# Side-chain replacements in a minibinder against sirohydrochlorin cobaltochelatase

The target is sirohydrochlorin cobaltochelatase from Alteromonadaceae.

Target sequence: MKALLVVAHGSRRPQSNQEVVELAKQLAEKLSHYSQVHAAFLELVEPTIPQQIERCYQAGAKQITLYPHFLAAGTHVVNDLPRIIEQATNEHPDLTIELLPHLGGFDGLAEYISQAL

Starting binder sequence: SNLTEKELIELAKEYFGDYAYDLIKDVKGKSKKERIEILMEYTRKYGPDDMSFSDLIKIARGLMNLNN

Co-folded model of the target and the binder:
């Protein structure tokens, strides 16, 4: 079984967190080969990324993909995700976690925004 | 839907601080496509980790409509 986590920093602006949750819901409806699609947050907001990894693993996921949904990649965010992945895969040797490029690093983003407006 | 110039500056300052003034200055005289590319560079360099996509789009629309 495969799970997808839409991960974000977490924000004191509730609408920012709601956008991440809504995106995860939309992706769950569109992506048939993921059995679980959930939002997870680095700080400030639950569920945290470690909590959501554990929940997906306990629900039967042996493969988890992390999609980092943030526009800026601060050094601490980029460093923290690999550490969380290492901790989870050390704790669960049969778990594989893939880290995708973050949203702001998508080369086509400016073109998409330009065409959508 | 469209921000006034004052509202655009205020929203941009919330995310970019004083770099919002540099952003406004840098986009004037540029094509719409160039303005979005400049915004994306500011977002990558100066944007907070929690910047929402909906606010990015509001700023983008404001910059595209900004008079030269």
């Amino acid at each position: 079984m495969k799970a997808l986590l839409v991960v974000a920093h977490g924000s004191r602006r509730p609408q920012s967190n709601q956008e991440v949750v809504e995106l995860a819901k939309q992706l769950a409806e569109k992506l048939s080969h993921y059995s679980q699609v959930h939002a997870a947050f680095l700080e400030l907001v639950e569920p945290t990324i470690p909590q959501q990894i554990e929940r997906c693993y306990q629900a039967g996921a042996k493969q988890i993909t992390l999609y980092p949904h943030f526009l800026a990649a601060g050094t601490h965010v980029v460093n923290d995700l690999p550490r969380i992945i290492e901790q989870a895969t050390n704790e669960h040797p049969d778990l594989t976690i893939e880290l995708l490029p973050h949203l702001g690093g998508f080369d086509g983003l400016a073109e998409y925004i330009s065409q959508a407006l | 839907s469209n921000l006034t110039e004052k509202e655009l500056i205020e929203l941009a300052k919330e995310y970019f601080g004083d770099y919002a003034y540099d952003l406004i200055k840098d986009v004037k005289g540029k094509s719409k496509k160039e303005r979005i590319e400049i915004l994306m560079e500011y977002t990558r360099k100066y944007g907070p980790d929690d910047m929402s996509f909906s606010d990015l789009i509001k700023i983008a629309r404001g910059l595209m409509n900004l008079n030269n």

Every structure, gain, loss and unchanged result below is computed rather than measured.

## 1. D50W

The replacement D50W, in a binder loop, is inferior by the score to the starting design. The aspartate hydrogen-bonds to target S11 and forms a salt bridge with target R13. Tryptophan lacks its charge and compact shape, a plausible cause, although the candidate cannot be placed reliably on the target.

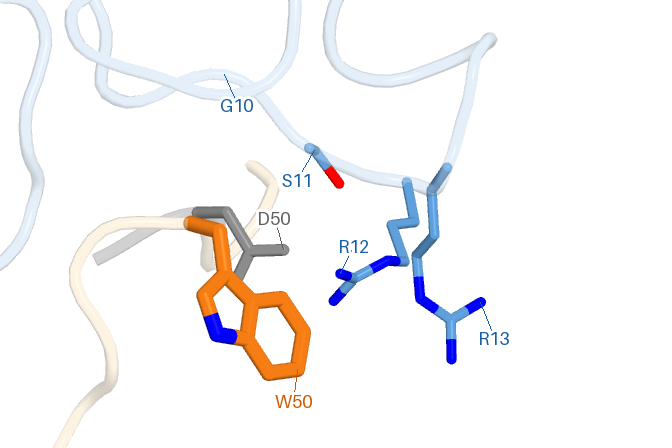
D50W near G10, S11, R12 and R13, with the old side chain gray, the new one orange and these target residues blue. Each close-up shows one of several predicted models, with close polar atoms joined by dashes; the text follows the consensus of the predictions, so the two can differ.

## 2. S52D and F53S

With S52D in the loop and F53S in helix 4, predicted affinity decreases sharply. In the incumbent, still the starting design, S52 rests against target S16 and the F53 backbone hydrogen-bonds to target E19. No dependable complex emerges, and the effects of adding a charge and removing a ring cannot be separated.

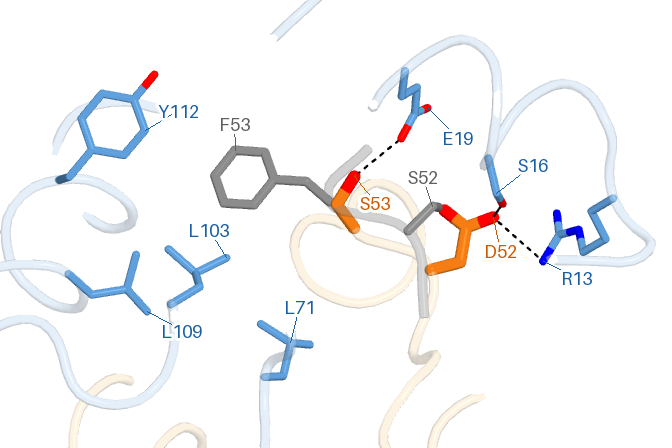
S52D and F53S, with target residues including S16, E19, L71 and L103.

## 3. I36A and A60E

Combining I36A in helix 3 with A60E in helix 4 makes binding far less likely, by the model. Binder I36 lies against target A110 and I113, while A60 grazes target I113 and L117. The new arrangement is uncertain; lost hydrophobic bulk or a charge beside nonpolar residues could each be responsible.

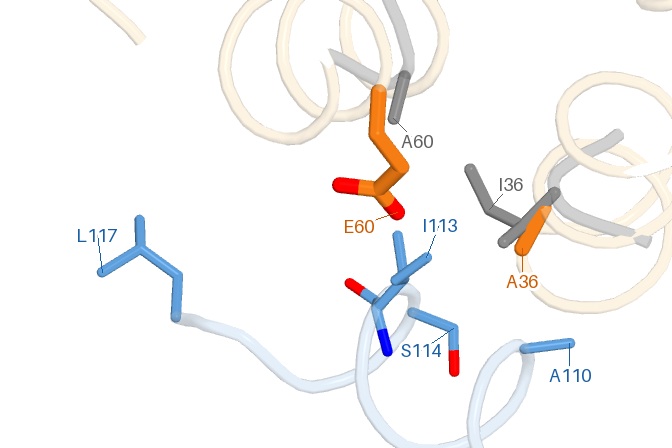
I36A and A60E beside target A110, I113, S114 and L117.

## 4. S52Y

The loop replacement S52Y is far inferior by the score. A large aromatic ring may not fit where serine meets target S16, but there is no trustworthy bound structure to confirm this.

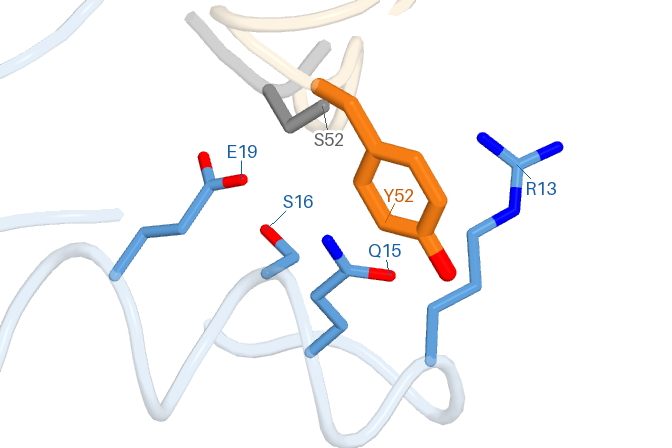
S52Y with target R13, Q15, S16 and E19.

## 5. D49P

Predicted affinity increases greatly with D49P, and this candidate becomes the incumbent. The loop aspartate contacts target H9 and V77, whereas proline lies against target H9 and H76. Its nonpolar ring may suit the histidine faces, and its restricted backbone may steady the loop.

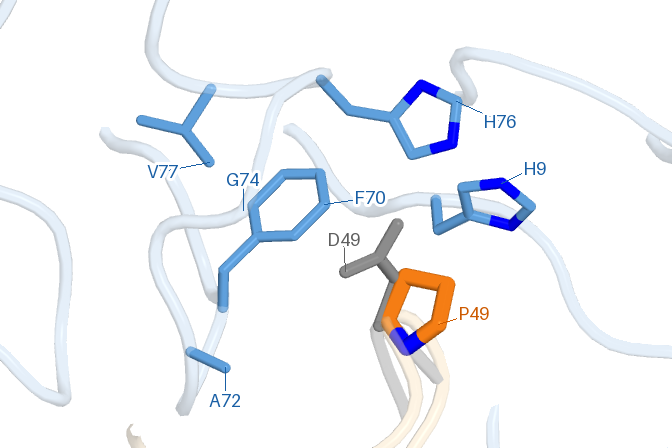
D49P among target residues including H9, H76 and V77.

## 6. M40R and L56V

A candidate carrying M40R in helix 3 and L56V in helix 4 is much less likely to bind, by the model. Binder M40 meets target L109 and A110, and L56 meets target L71. Either adding charge or shortening a side chain could disrupt this hydrophobic contact, though the candidate's placement is unresolved.

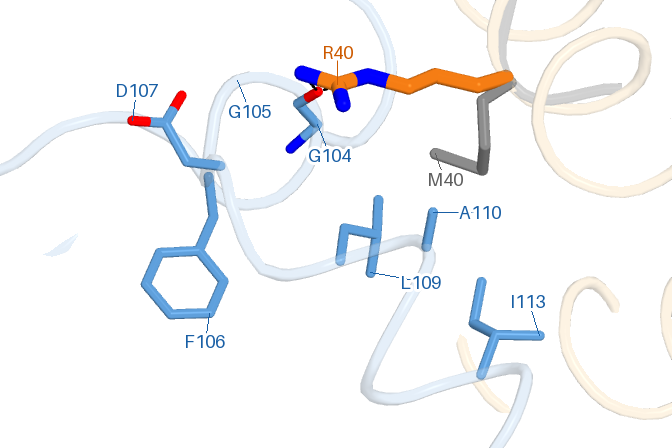
M40R with target residues including L109, A110 and I113.

## 7. K33L and G47A

Together, K33L in helix 3 and G47A in the loop are superior by the score, and both are carried forward. Position 33 trades a salt bridge with target E111 for packing against E111 and S114. Alanine, like glycine, only brushes target A72. Binder I57 and M64 also gain contact with target L117 and S114, respectively. Better packing or a stiffer loop may contribute, but neither replacement is tested alone.

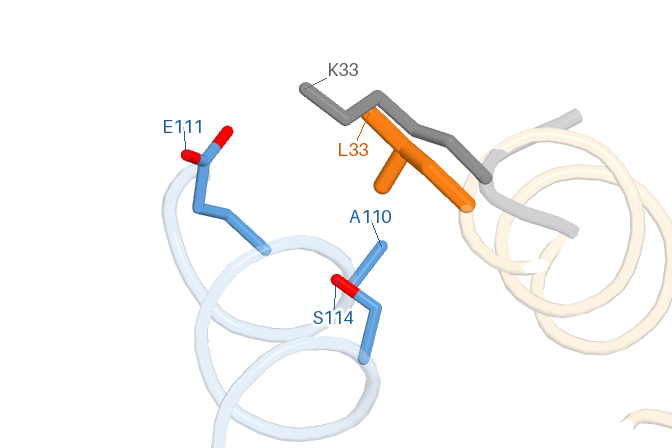
K33L beside target A110, E111 and S114.

## 8. Y15I

Y15I, in helix 1, leaves predicted affinity about the same and is not retained. Tyrosine lies against target R13, which isoleucine scarcely reaches. The salt bridge to R13 passes from binder D50 to D55, and binder L56 gains contact with target I113, perhaps offsetting the loss.

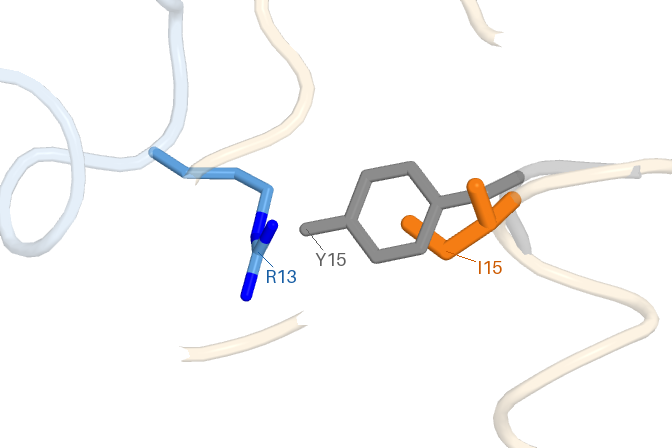
Y15I beside target R13.

## 9. I36V

By the score, I36V is level with the incumbent, which stays. Valine preserves the contacts of helix 3 with target A110, I113 and S114, suggesting that a slightly smaller branched side chain suffices.

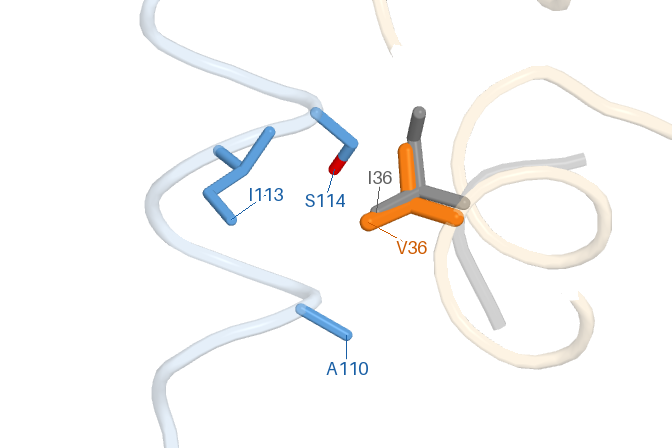
I36V facing target A110, I113 and S114.

## 10. F53R

Predicted affinity decreases steeply with F53R in helix 4. Besides its backbone bond to target E19, the phenylalanine sets its ring against target L103. Charged arginine probably suits this nonpolar site poorly, although the model settles on no convincing complex.

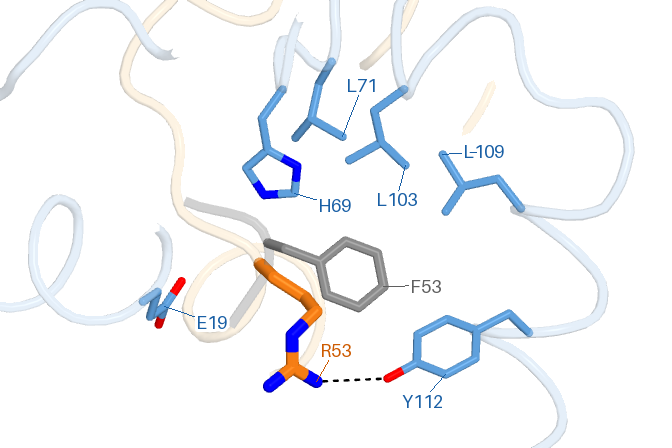
F53R among target residues including E19, L103 and L109.

## 11. S52N

The S52N candidate is about as likely to bind as the incumbent, by the model, and is not adopted. Asparagine keeps the loop's contact with target S16 and adds a hydrogen bond to it. That bond may merely repay the cost of taking polar groups out of water.

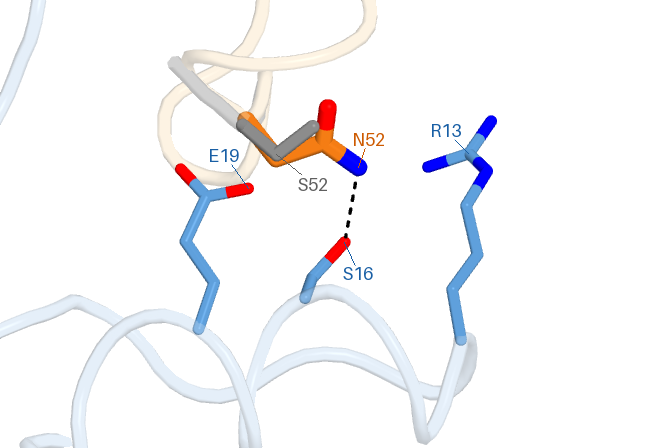
S52N with target R13, S16 and E19.

## 12. A47M and M64T

Pairing A47M in the loop with M64T in helix 4 proves far inferior by the score. M47 makes fuller contact with target A72, but T64 gives up methionine's packing against target S114 and L117, only skimming the latter. The binder also loses the contacts of P49 with target H76 and I57 with target L117, and the D50 salt bridge. New hydrogen bonds from binder Y15 and K32 apparently do not compensate.

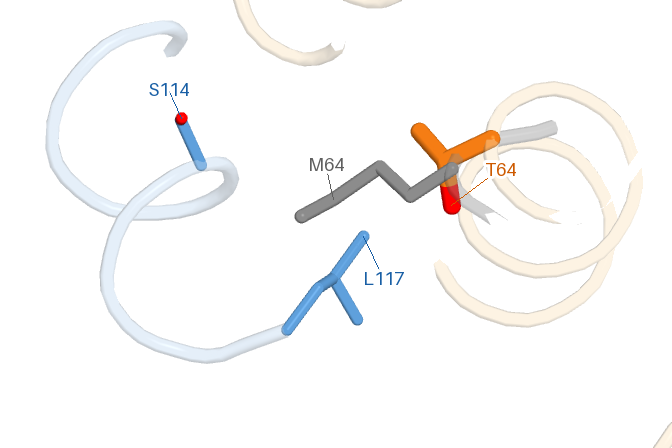
M64T beside target S114 and L117.

## 13. M64V

With M64V alone, predicted affinity increases, giving a new incumbent. Valine also only skims target L117, and binder I57 loses that contact, while binder K32 gains hydrogen bonds to the target backbone at S114 and L117. A shorter side chain may make room for K32. The same bonds appear in the preceding candidate, however, so they cannot explain the contrast, which could reflect either A47M or threonine's polarity.

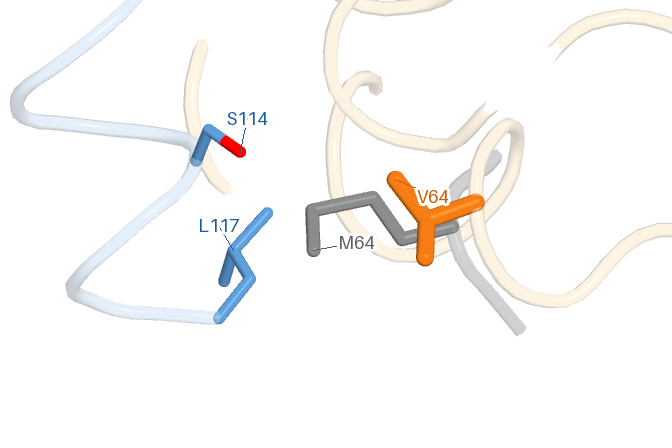
M64V beside target S114 and L117.

## 14. D50L

D50L makes binding much less likely, by the model. The loop loses its hydrogen bond and packing with target S11, and leucine lies only loosely near target H9 and G10. Binder S52 also parts from target S16, and F53 and S54 lose their backbone bonds to target E19. Together with D50W, this suggests that aspartate anchors the whole segment.

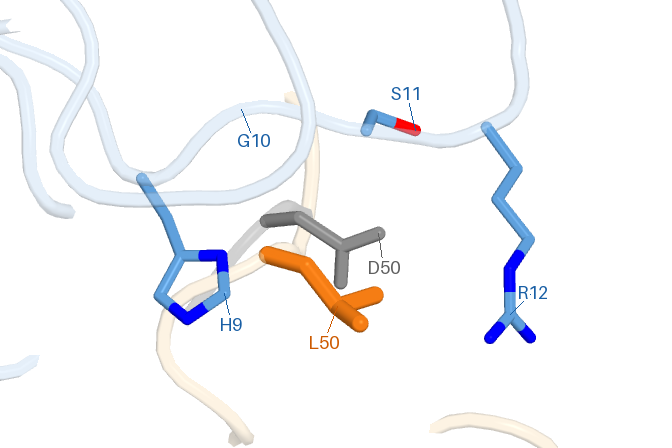
D50L with target H9, G10, S11 and R12.

## 15. E14L

Predicted affinity is essentially unchanged by E14L in helix 1, so the incumbent stands. Glutamate forms a salt bridge with target R13, whereas leucine has no persistent partner. The bridge seems to contribute little, as is common when water competes for the charges.

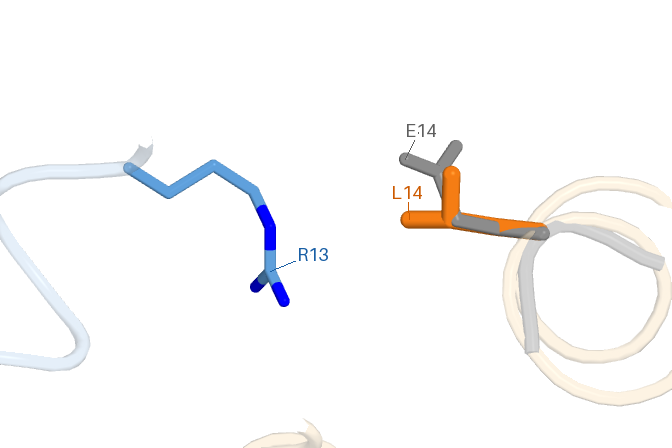
E14L near target R13.

## 16. E14I

The replacement E14I is comparable to the incumbent by the score and is not kept. Isoleucine makes only marginal contact with target R13, again suggesting that this salt bridge is dispensable.

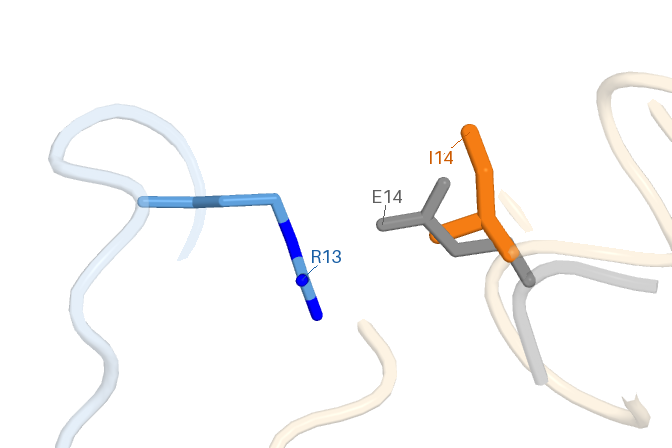
E14I near target R13.

## 17. M51W

The loop replacement M51W brings a large decrease in predicted affinity. Methionine rests on target L71; tryptophan also reaches target H69 and L103, and the residue hydrogen-bonds to target S16 and the H69 backbone. Despite further gains elsewhere, binder L33 loses target A110 and S114, and binder T43 loses L71. The bulky ring may shift the binder, so added contacts need not mean a better fit.

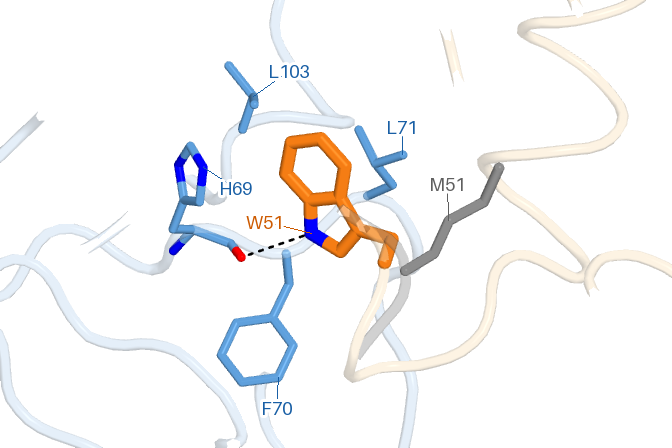
M51W among target H69, F70, L71 and L103.

## 18. I36V and A60M

I36V with A60M is far inferior by the score. M60 presses against target I113 and L117, which alanine hardly reaches, while V36 loses I113 and binder F53 gains it. Binder K32 loses its bond to target S114, and L33 separates from target A110 and S114. Because I36V alone is neutral in an earlier incumbent, A60M is the likelier cause, perhaps by wedging helix 3 away.

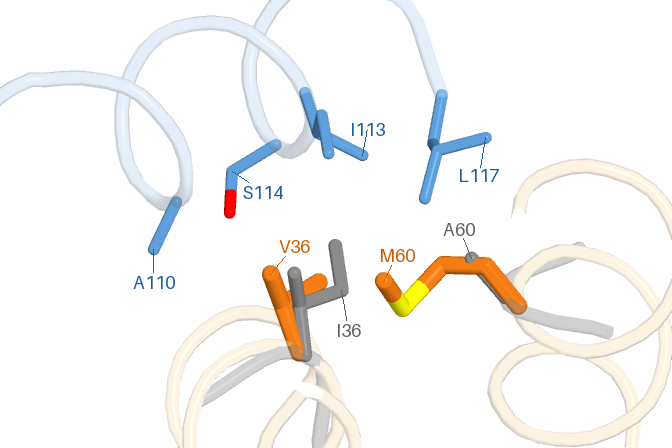
I36V and A60M facing target A110, I113, S114 and L117.

## What the target wants from a binder

The best design carries K33L, G47A, D49P and M64V. It is far superior to the start by the score, and its interface is predicted with confidence.

Final binder sequence: SNLTEKELIELAKEYFGDYAYDLIKDVKGKSKLERIEILMEYTRKYAPPDMSFSDLIKIARGLVNLNN

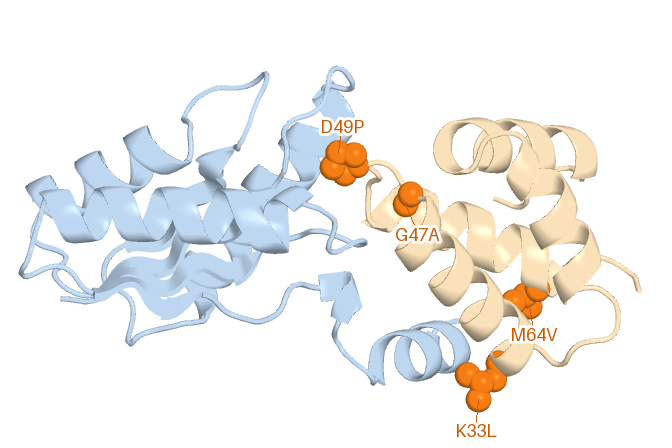
The whole final complex, with the target pale blue, the binder pale orange and side chains that differ from the start as orange spheres.

In the binder loop, the predictions favor proline at 49 against target H9 and H76, aspartate at 50 bonded to target S11, methionine at 51 on target L71, and a small, neutral polar residue at 52 beside target S16. Binder F53 and S54 then hydrogen-bond to target E19.

Along the helices, they favor nonpolar side chains of matched size: isoleucine or valine at 36 against target A110 and I113, phenylalanine at 53 against target L103 and L109, and compact valine at 64 near target L117. Support for binder L33, M40, A47, L56 and a small residue at 60 comes only from paired replacements. Binder positions 14 and 15, facing target R13, appear more permissive.

The predictions argue against large hydrophobic residues at 50, much added bulk at 51, 52 and probably 60, and charge directed at the target's nonpolar surface, most clearly at 53.